The target is a Bacillus DNA-binding transcriptional regulator with an XRE-family HTH domain: MGKKRHNLIKARKRKNFTQEQLGALINKQKTVISNWETGYATPALDDAMQIAQILEEDIYNLFSGVEVQENQT

The starting antibody Fv, with heavy (HC) and light (LC) chains each numbered sequentially: VH: QVQLVQSGAEVKKPGSSVKVSCKASGGTFSNYELSWVRQAPGQGLEYLGWIMALYNKAKYNEKFKGRVTITADKSTSTAYMELSSLRSEDTAVYYCARLSTSYGKEDERVSYWGQGTMVTVSS VL: DVVMTQSPLSLPVTLGQPASISCRSSQSLLDTDGETYLYWFQQRPGQSPRRLIYKVSNRSSGVPDRFSGSGSGTDFTLKISRVEAEDVGVYYCMQANDFPYTFGQGTKLEIK

All structures here are computed rather than measured, so read every effect on binding as a prediction.

In round 1, LC Y101F is compared with the starting design, the first parent, and its predicted binding is worse. The tyrosine in CDR-L3 hydrogen-bonds to target E20, whereas phenylalanine makes no lasting contact. The two differ only by a hydroxyl, which suggests that this polar link matters.

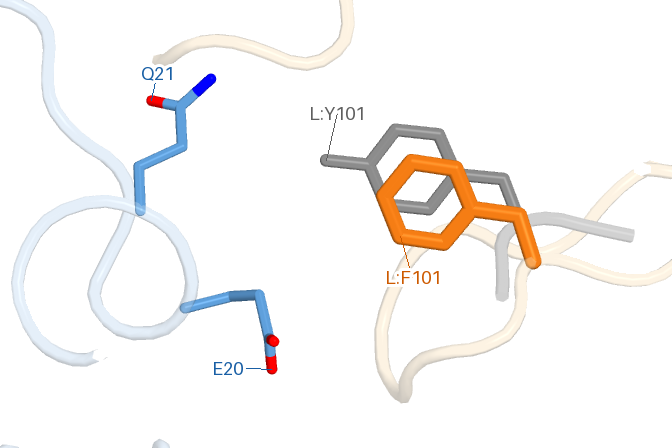
LC Y101F near target E20 and Q21, with the old side chain gray, the new one orange and target residues blue. The close-ups each come from a single predicted structure, whose polar contacts are dashed; the text goes by what most predictions agree on, which may be fewer bonds.

Introduced into the parent in round 2, HC M52T and HC S102Q produce a predicted loss in binding. HC M52 in CDR-H2 lies against target F17, Q21 and L25, and HC S102 in CDR-H3 against target N16. The variant cannot be placed reliably. Threonine may be too short for the largely hydrophobic patch, but either mutation could be responsible.

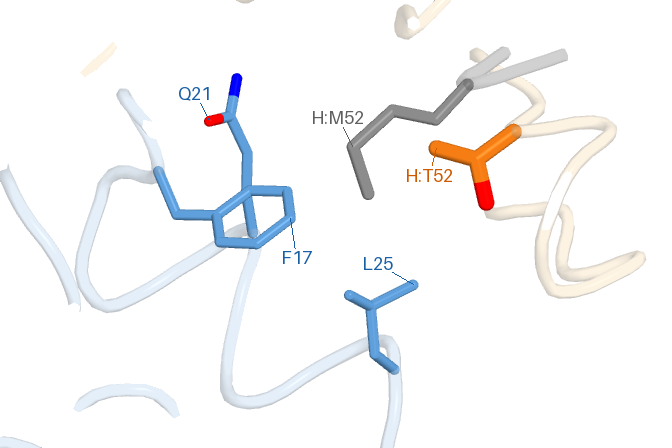
HC M52T with target F17, Q21 and L25.

Round 3 pairs HC Y55S with LC D31E and is predicted to reduce affinity. The CDR-H2 tyrosine covers target F17 and L25, while serine only grazes L25, and nearby HC K57 loses its hold on target A24. In CDR-L1, glutamate keeps the salt bridge to target K30, so the missing ring is the likelier cause.

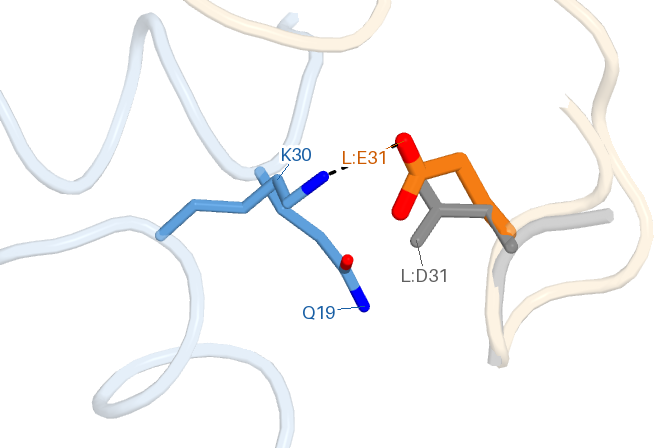
LC D31E with target Q19 and K30.

With LC F99W in place in round 4, the binder is expected to roughly match the parent, which is retained. Phenylalanine in CDR-L3 rests on target E20, and the larger tryptophan only brushes it. Elsewhere, packing gained on target F17 and K13 may offset losses at target K15 and N16.

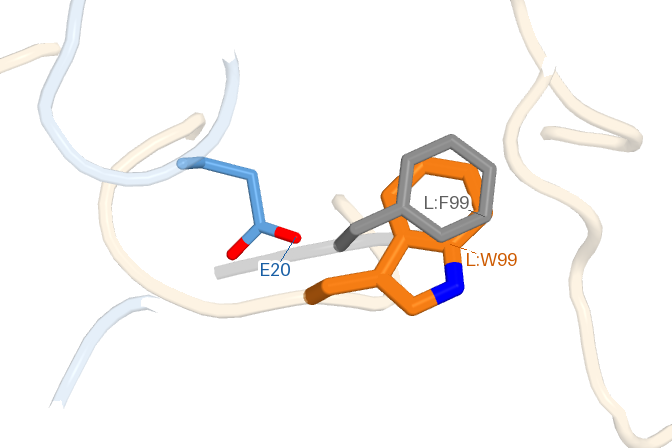
LC F99W with target E20.

Round 5 changes the binder by HC D107W, with no net effect on computed binding. The CDR-H3 aspartate touches target N16, while tryptophan finds no stable partner, so that contact seems dispensable. The mutation is not kept.

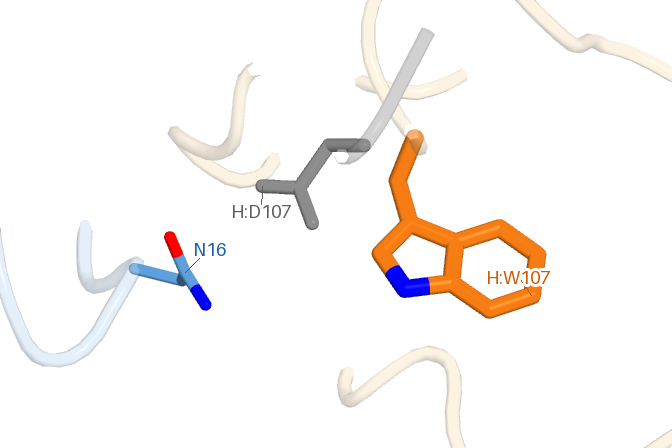
HC D107W with target N16.

In round 6, HC S100M is weighed against the parent, and its predicted binding is better. This CDR-H3 serine has no persistent target contact, while the longer methionine just reaches target T18 and Q21. HC T101 and HC Y103 now settle on target N16 and F17, respectively, although other contacts with target K15 and N16 disappear. The benefit may come from how the loop sits as much as from methionine's own light touch. This variant becomes the parent.

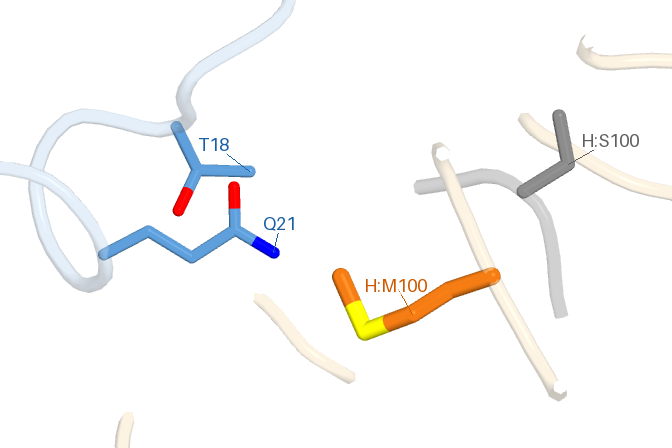
HC S100M with target T18 and Q21.

Added to this parent in round 7, HC T101Y and LC E35D bring a loss in modelled binding. The CDR-H3 position trades contact with target N16 for T18. In CDR-L1, aspartate preserves the salt bridge to target K13 but, being one carbon shorter, no longer lies against that lysine. Either change could carry the cost.

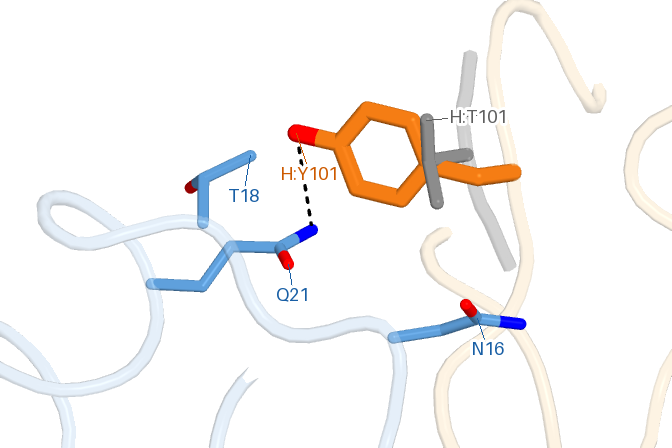
HC T101Y with target N16, T18 and Q21.

In round 8, LC D33Y and LC Y37T, both in CDR-L1, are predicted to reduce affinity sharply. LC D33 forms a salt bridge with target R12 and a backbone hydrogen bond to target K13, while LC Y37 leans on target T18. No dependable structure emerges for the variant, though removing both a charge pair and an aromatic contact plausibly accounts for the drop.

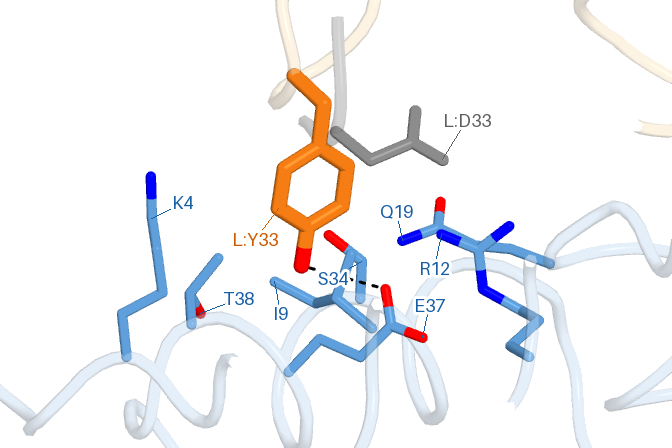
LC D33Y with target residues including R12, Q19, S34 and E37.

Carrying HC G104F in round 9, the binder is expected to underperform the parent. The backbone of this CDR-H3 glycine hydrogen-bonds to target K15 and N16, and phenylalanine merely skims both. A bulky ring may hinder the loop's approach while offering little in return.

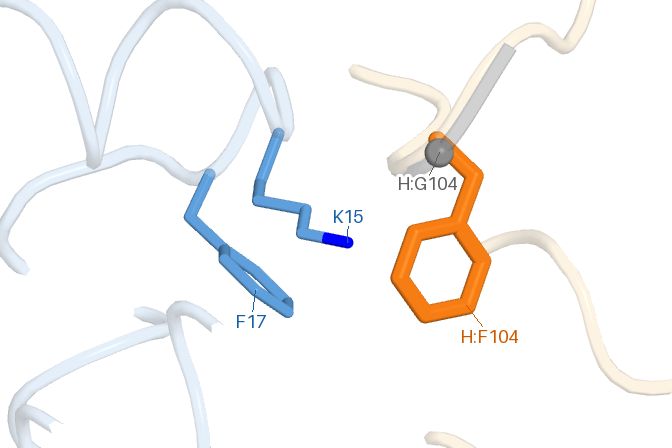
HC G104F with target K15 and F17.

Round 10 makes the mutations HC K57L and HC S102L, and predicted binding is impaired. In CDR-H2, leucine sits against target A24 and L25 but cannot replace lysine's hydrogen bond to target N27. In CDR-H3, HC positions 102 and 104 both lose backbone hydrogen bonds to target N16. The added hydrophobic surface apparently fails to repay these polar losses.

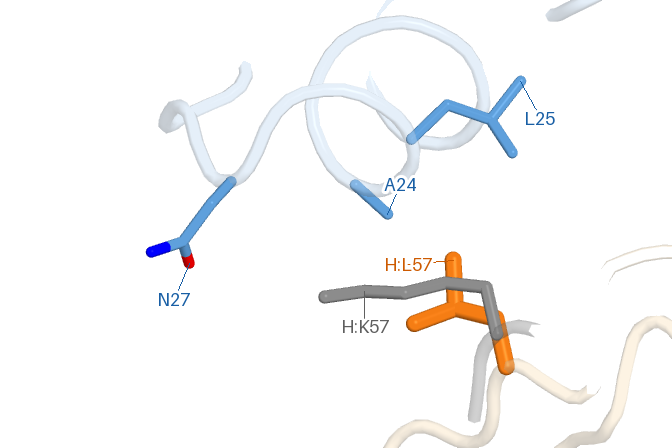
HC K57L with target A24, L25 and N27.

In round 11, HC M52Y with HC G104D is set against the parent and is predicted to bind better. Methionine touches target Q21 and L25 in this parent; tyrosine keeps both, reaches target F17 and hydrogen-bonds to Q21. HC Y55 also gains contact with target I54. Aspartate gives up glycine's backbone bonds and has no regular partner. The contacts point toward the tyrosine, but the mutations are not tested separately, and both pass into the new parent.

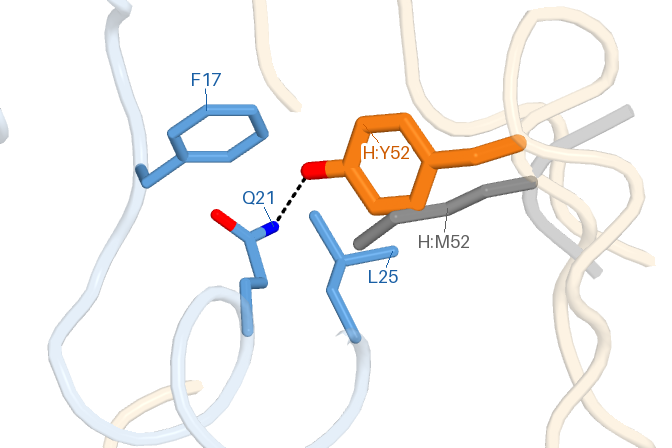
HC M52Y with target F17, Q21 and L25.

Placed in the parent in round 12, LC F99A and LC Y101S produce a large predicted loss in binding. Alanine still meets target E20, while serine loses the tyrosine's faint contact with target Q21. HC Y52 also lets go of Q21. The direct losses are small for such a drop, so the two CDR-L3 rings may also brace neighboring parts of the binding site.

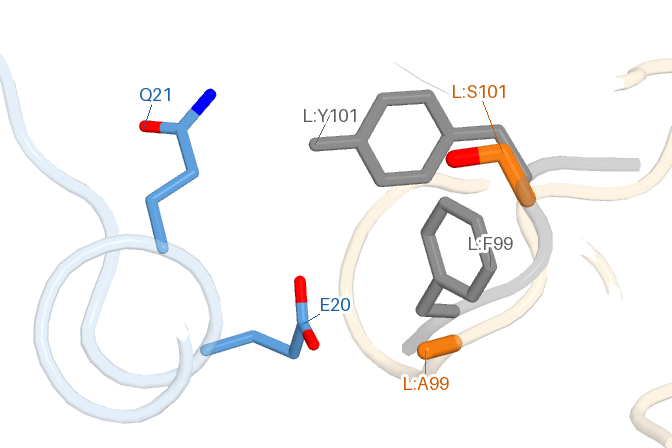
LC F99A and LC Y101S with target E20 and Q21.

Round 13 combines LC D31Y with LC N97W and is predicted to weaken affinity greatly. Tyrosine spreads over target T18, Q19 and K30 but forfeits the salt bridge to K30, while the CDR-L3 tryptophan retains a backbone hydrogen bond to that lysine. The binder shifts on the target, and HC E33 loses its hydrogen bond to target Q21. Lost charge and added bulk may both contribute.

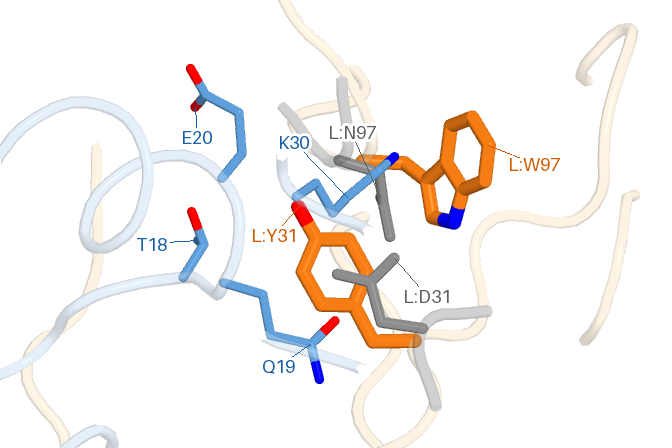
LC D31Y and LC N97W with target T18, Q19, E20 and K30.

With HC M100L and LC E35D in round 14, the binder is expected to fall far short of the parent. Leucine, like methionine, only grazes target T18 and Q21. Aspartate again keeps the salt bridge to target K13 without the packing. HC E33 loses its bond to target Q21, but new hydrogen bonds form elsewhere, and the contacts do not explain so large a loss.

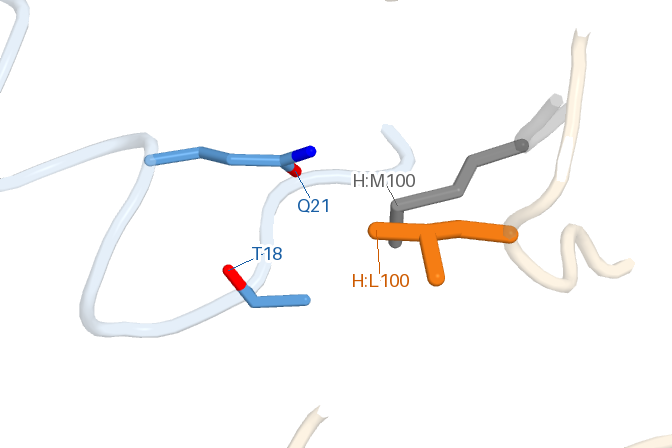
HC M100L with target T18 and Q21.

Round 15 alters the binder by HC E33M and HC Y52M, and computed binding is enhanced. Both positions give up hydrogen bonds to target Q21. HC M33 in CDR-H1 packs against that glutamine instead, and the restored HC M52 covers target F17, Q21 and L25. LC Y101 regains its hydrogen bond to target E20. Removing a negative charge near E20 may help, though neither mutation is isolated. Both are carried forward.

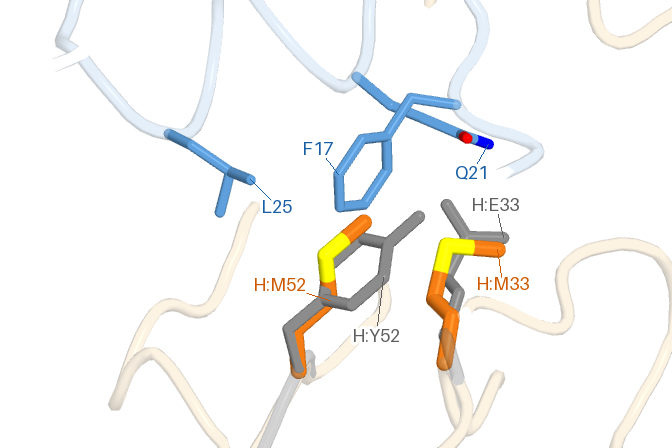
HC Y52M and HC E33M with target F17, Q21 and L25.

In round 16, HC Y55R with LC D33R is assessed against this parent, and its predicted binding is far worse. HC R55 hydrogen-bonds to target Q50 and still touches I54, but abandons target F17 and L25. LC R33 loses the salt bridge to target R12 and scarcely reaches K13, and the bridge from LC D31 to target K30 also breaks. A positive charge probably suits neither the hydrophobic patch nor the basic one.

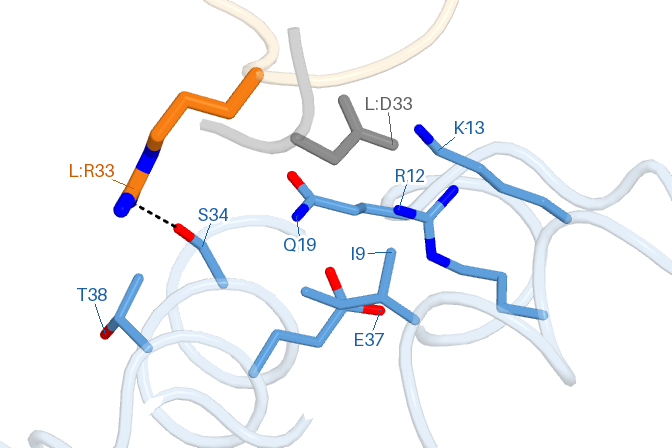
LC D33R with target residues including R12, K13 and E37.

Introduced alone in round 17, LC T32M lowers predicted binding. The CDR-L1 threonine hydrogen-bonds to target Q19 and S34. Methionine replaces those bonds with packing on target K30, T31 and S34, and its neighbor LC D33 loses contact with target K13. A small hydroxyl-bearing side chain seems to fit this polar spot better.

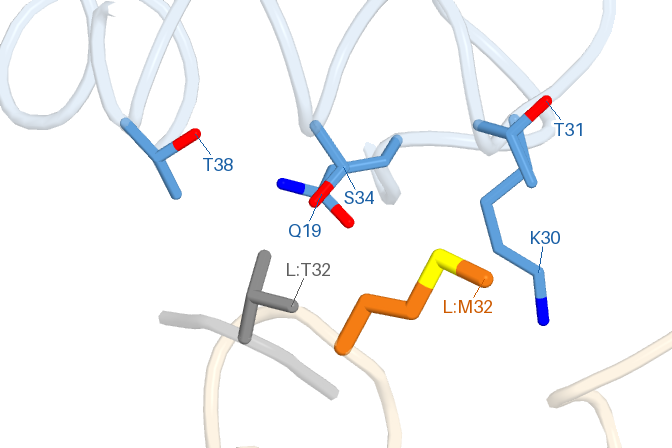
LC T32M with target Q19, K30, T31 and S34.

In round 18, HC T101S and HC E108D, both in CDR-H3, are predicted to leave affinity about the same. Serine exchanges threonine's hydrogen bond to target Q21 for contact with target N16, and either acid at HC 108 only brushes N16. These conservative mutations appear tolerated together, but the parent stays.

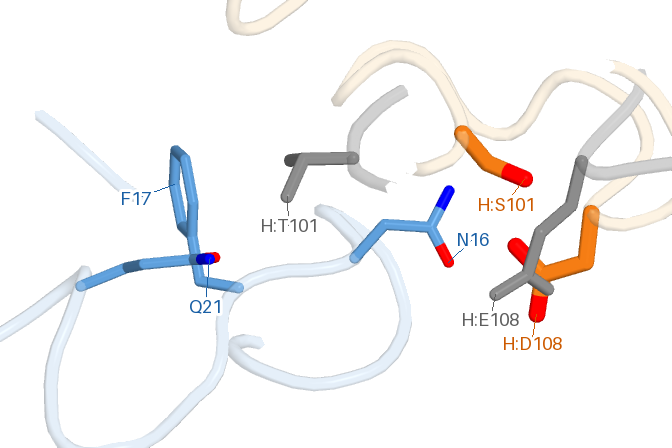
HC T101S and HC E108D with target N16, F17 and Q21.

The best design is the one from round 15. It differs from the start by HC E33M, HC S100M and HC G104D, has a confidently modelled interface, and is predicted to bind far better.

Its sequence is: VH: QVQLVQSGAEVKKPGSSVKVSCKASGGTFSNYMLSWVRQAPGQGLEYLGWIMALYNKAKYNEKFKGRVTITADKSTSTAYMELSSLRSEDTAVYYCARLMTSYDKEDERVSYWGQGTMVTVSS VL: DVVMTQSPLSLPVTLGQPASISCRSSQSLLDTDGETYLYWFQQRPGQSPRRLIYKVSNRSSGVPDRFSGSGSGTDFTLKISRVEAEDVGVYYCMQANDFPYTFGQGTKLEIK

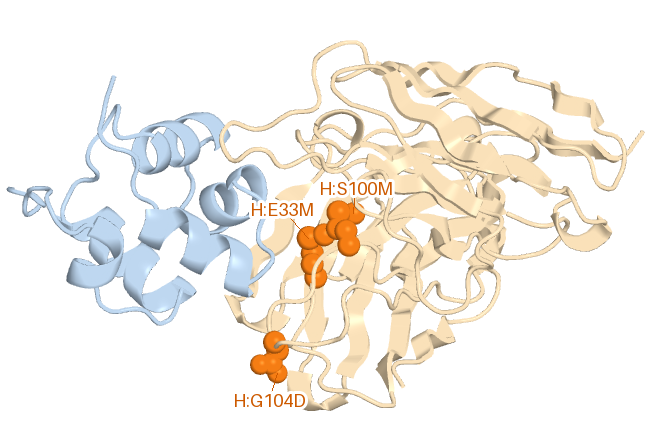
The final complex, with the target pale blue, the binder pale orange and the side chains of HC E33M, S100M and G104D as orange spheres.

Against this target, the predictions favor an acidic light chain facing the basic residues: LC D31 and D98 at target K30, LC D33 at target R12, and LC E35 at target K13, where glutamate's length adds packing. They favor hydroxyls at LC T32, for target Q19 and S34, and at LC Y101, for target E20 and Q21. The ring of LC F99 and the positive charge of HC K59 also meet target E20.

On the heavy chain, they favor sizeable hydrophobic or aromatic side chains at HC 52 and 55 over target F17 and L25, with HC K57 reaching target N27. Methionine is preferred at HC 100 and, on less direct evidence, at HC 33, both near target Q21. HC 107 and 108 seem to ask for little.

The predictions argue against phenylalanine at HC 104 and against losing the hydroxyl at LC 32 or LC 101. Paired mutations, where blame is less certain, further caution against shrinking the CDR-H2 hydrophobes or CDR-L3 rings, shortening LC E35, and replacing the CDR-L1 aspartates with bulky or positive residues.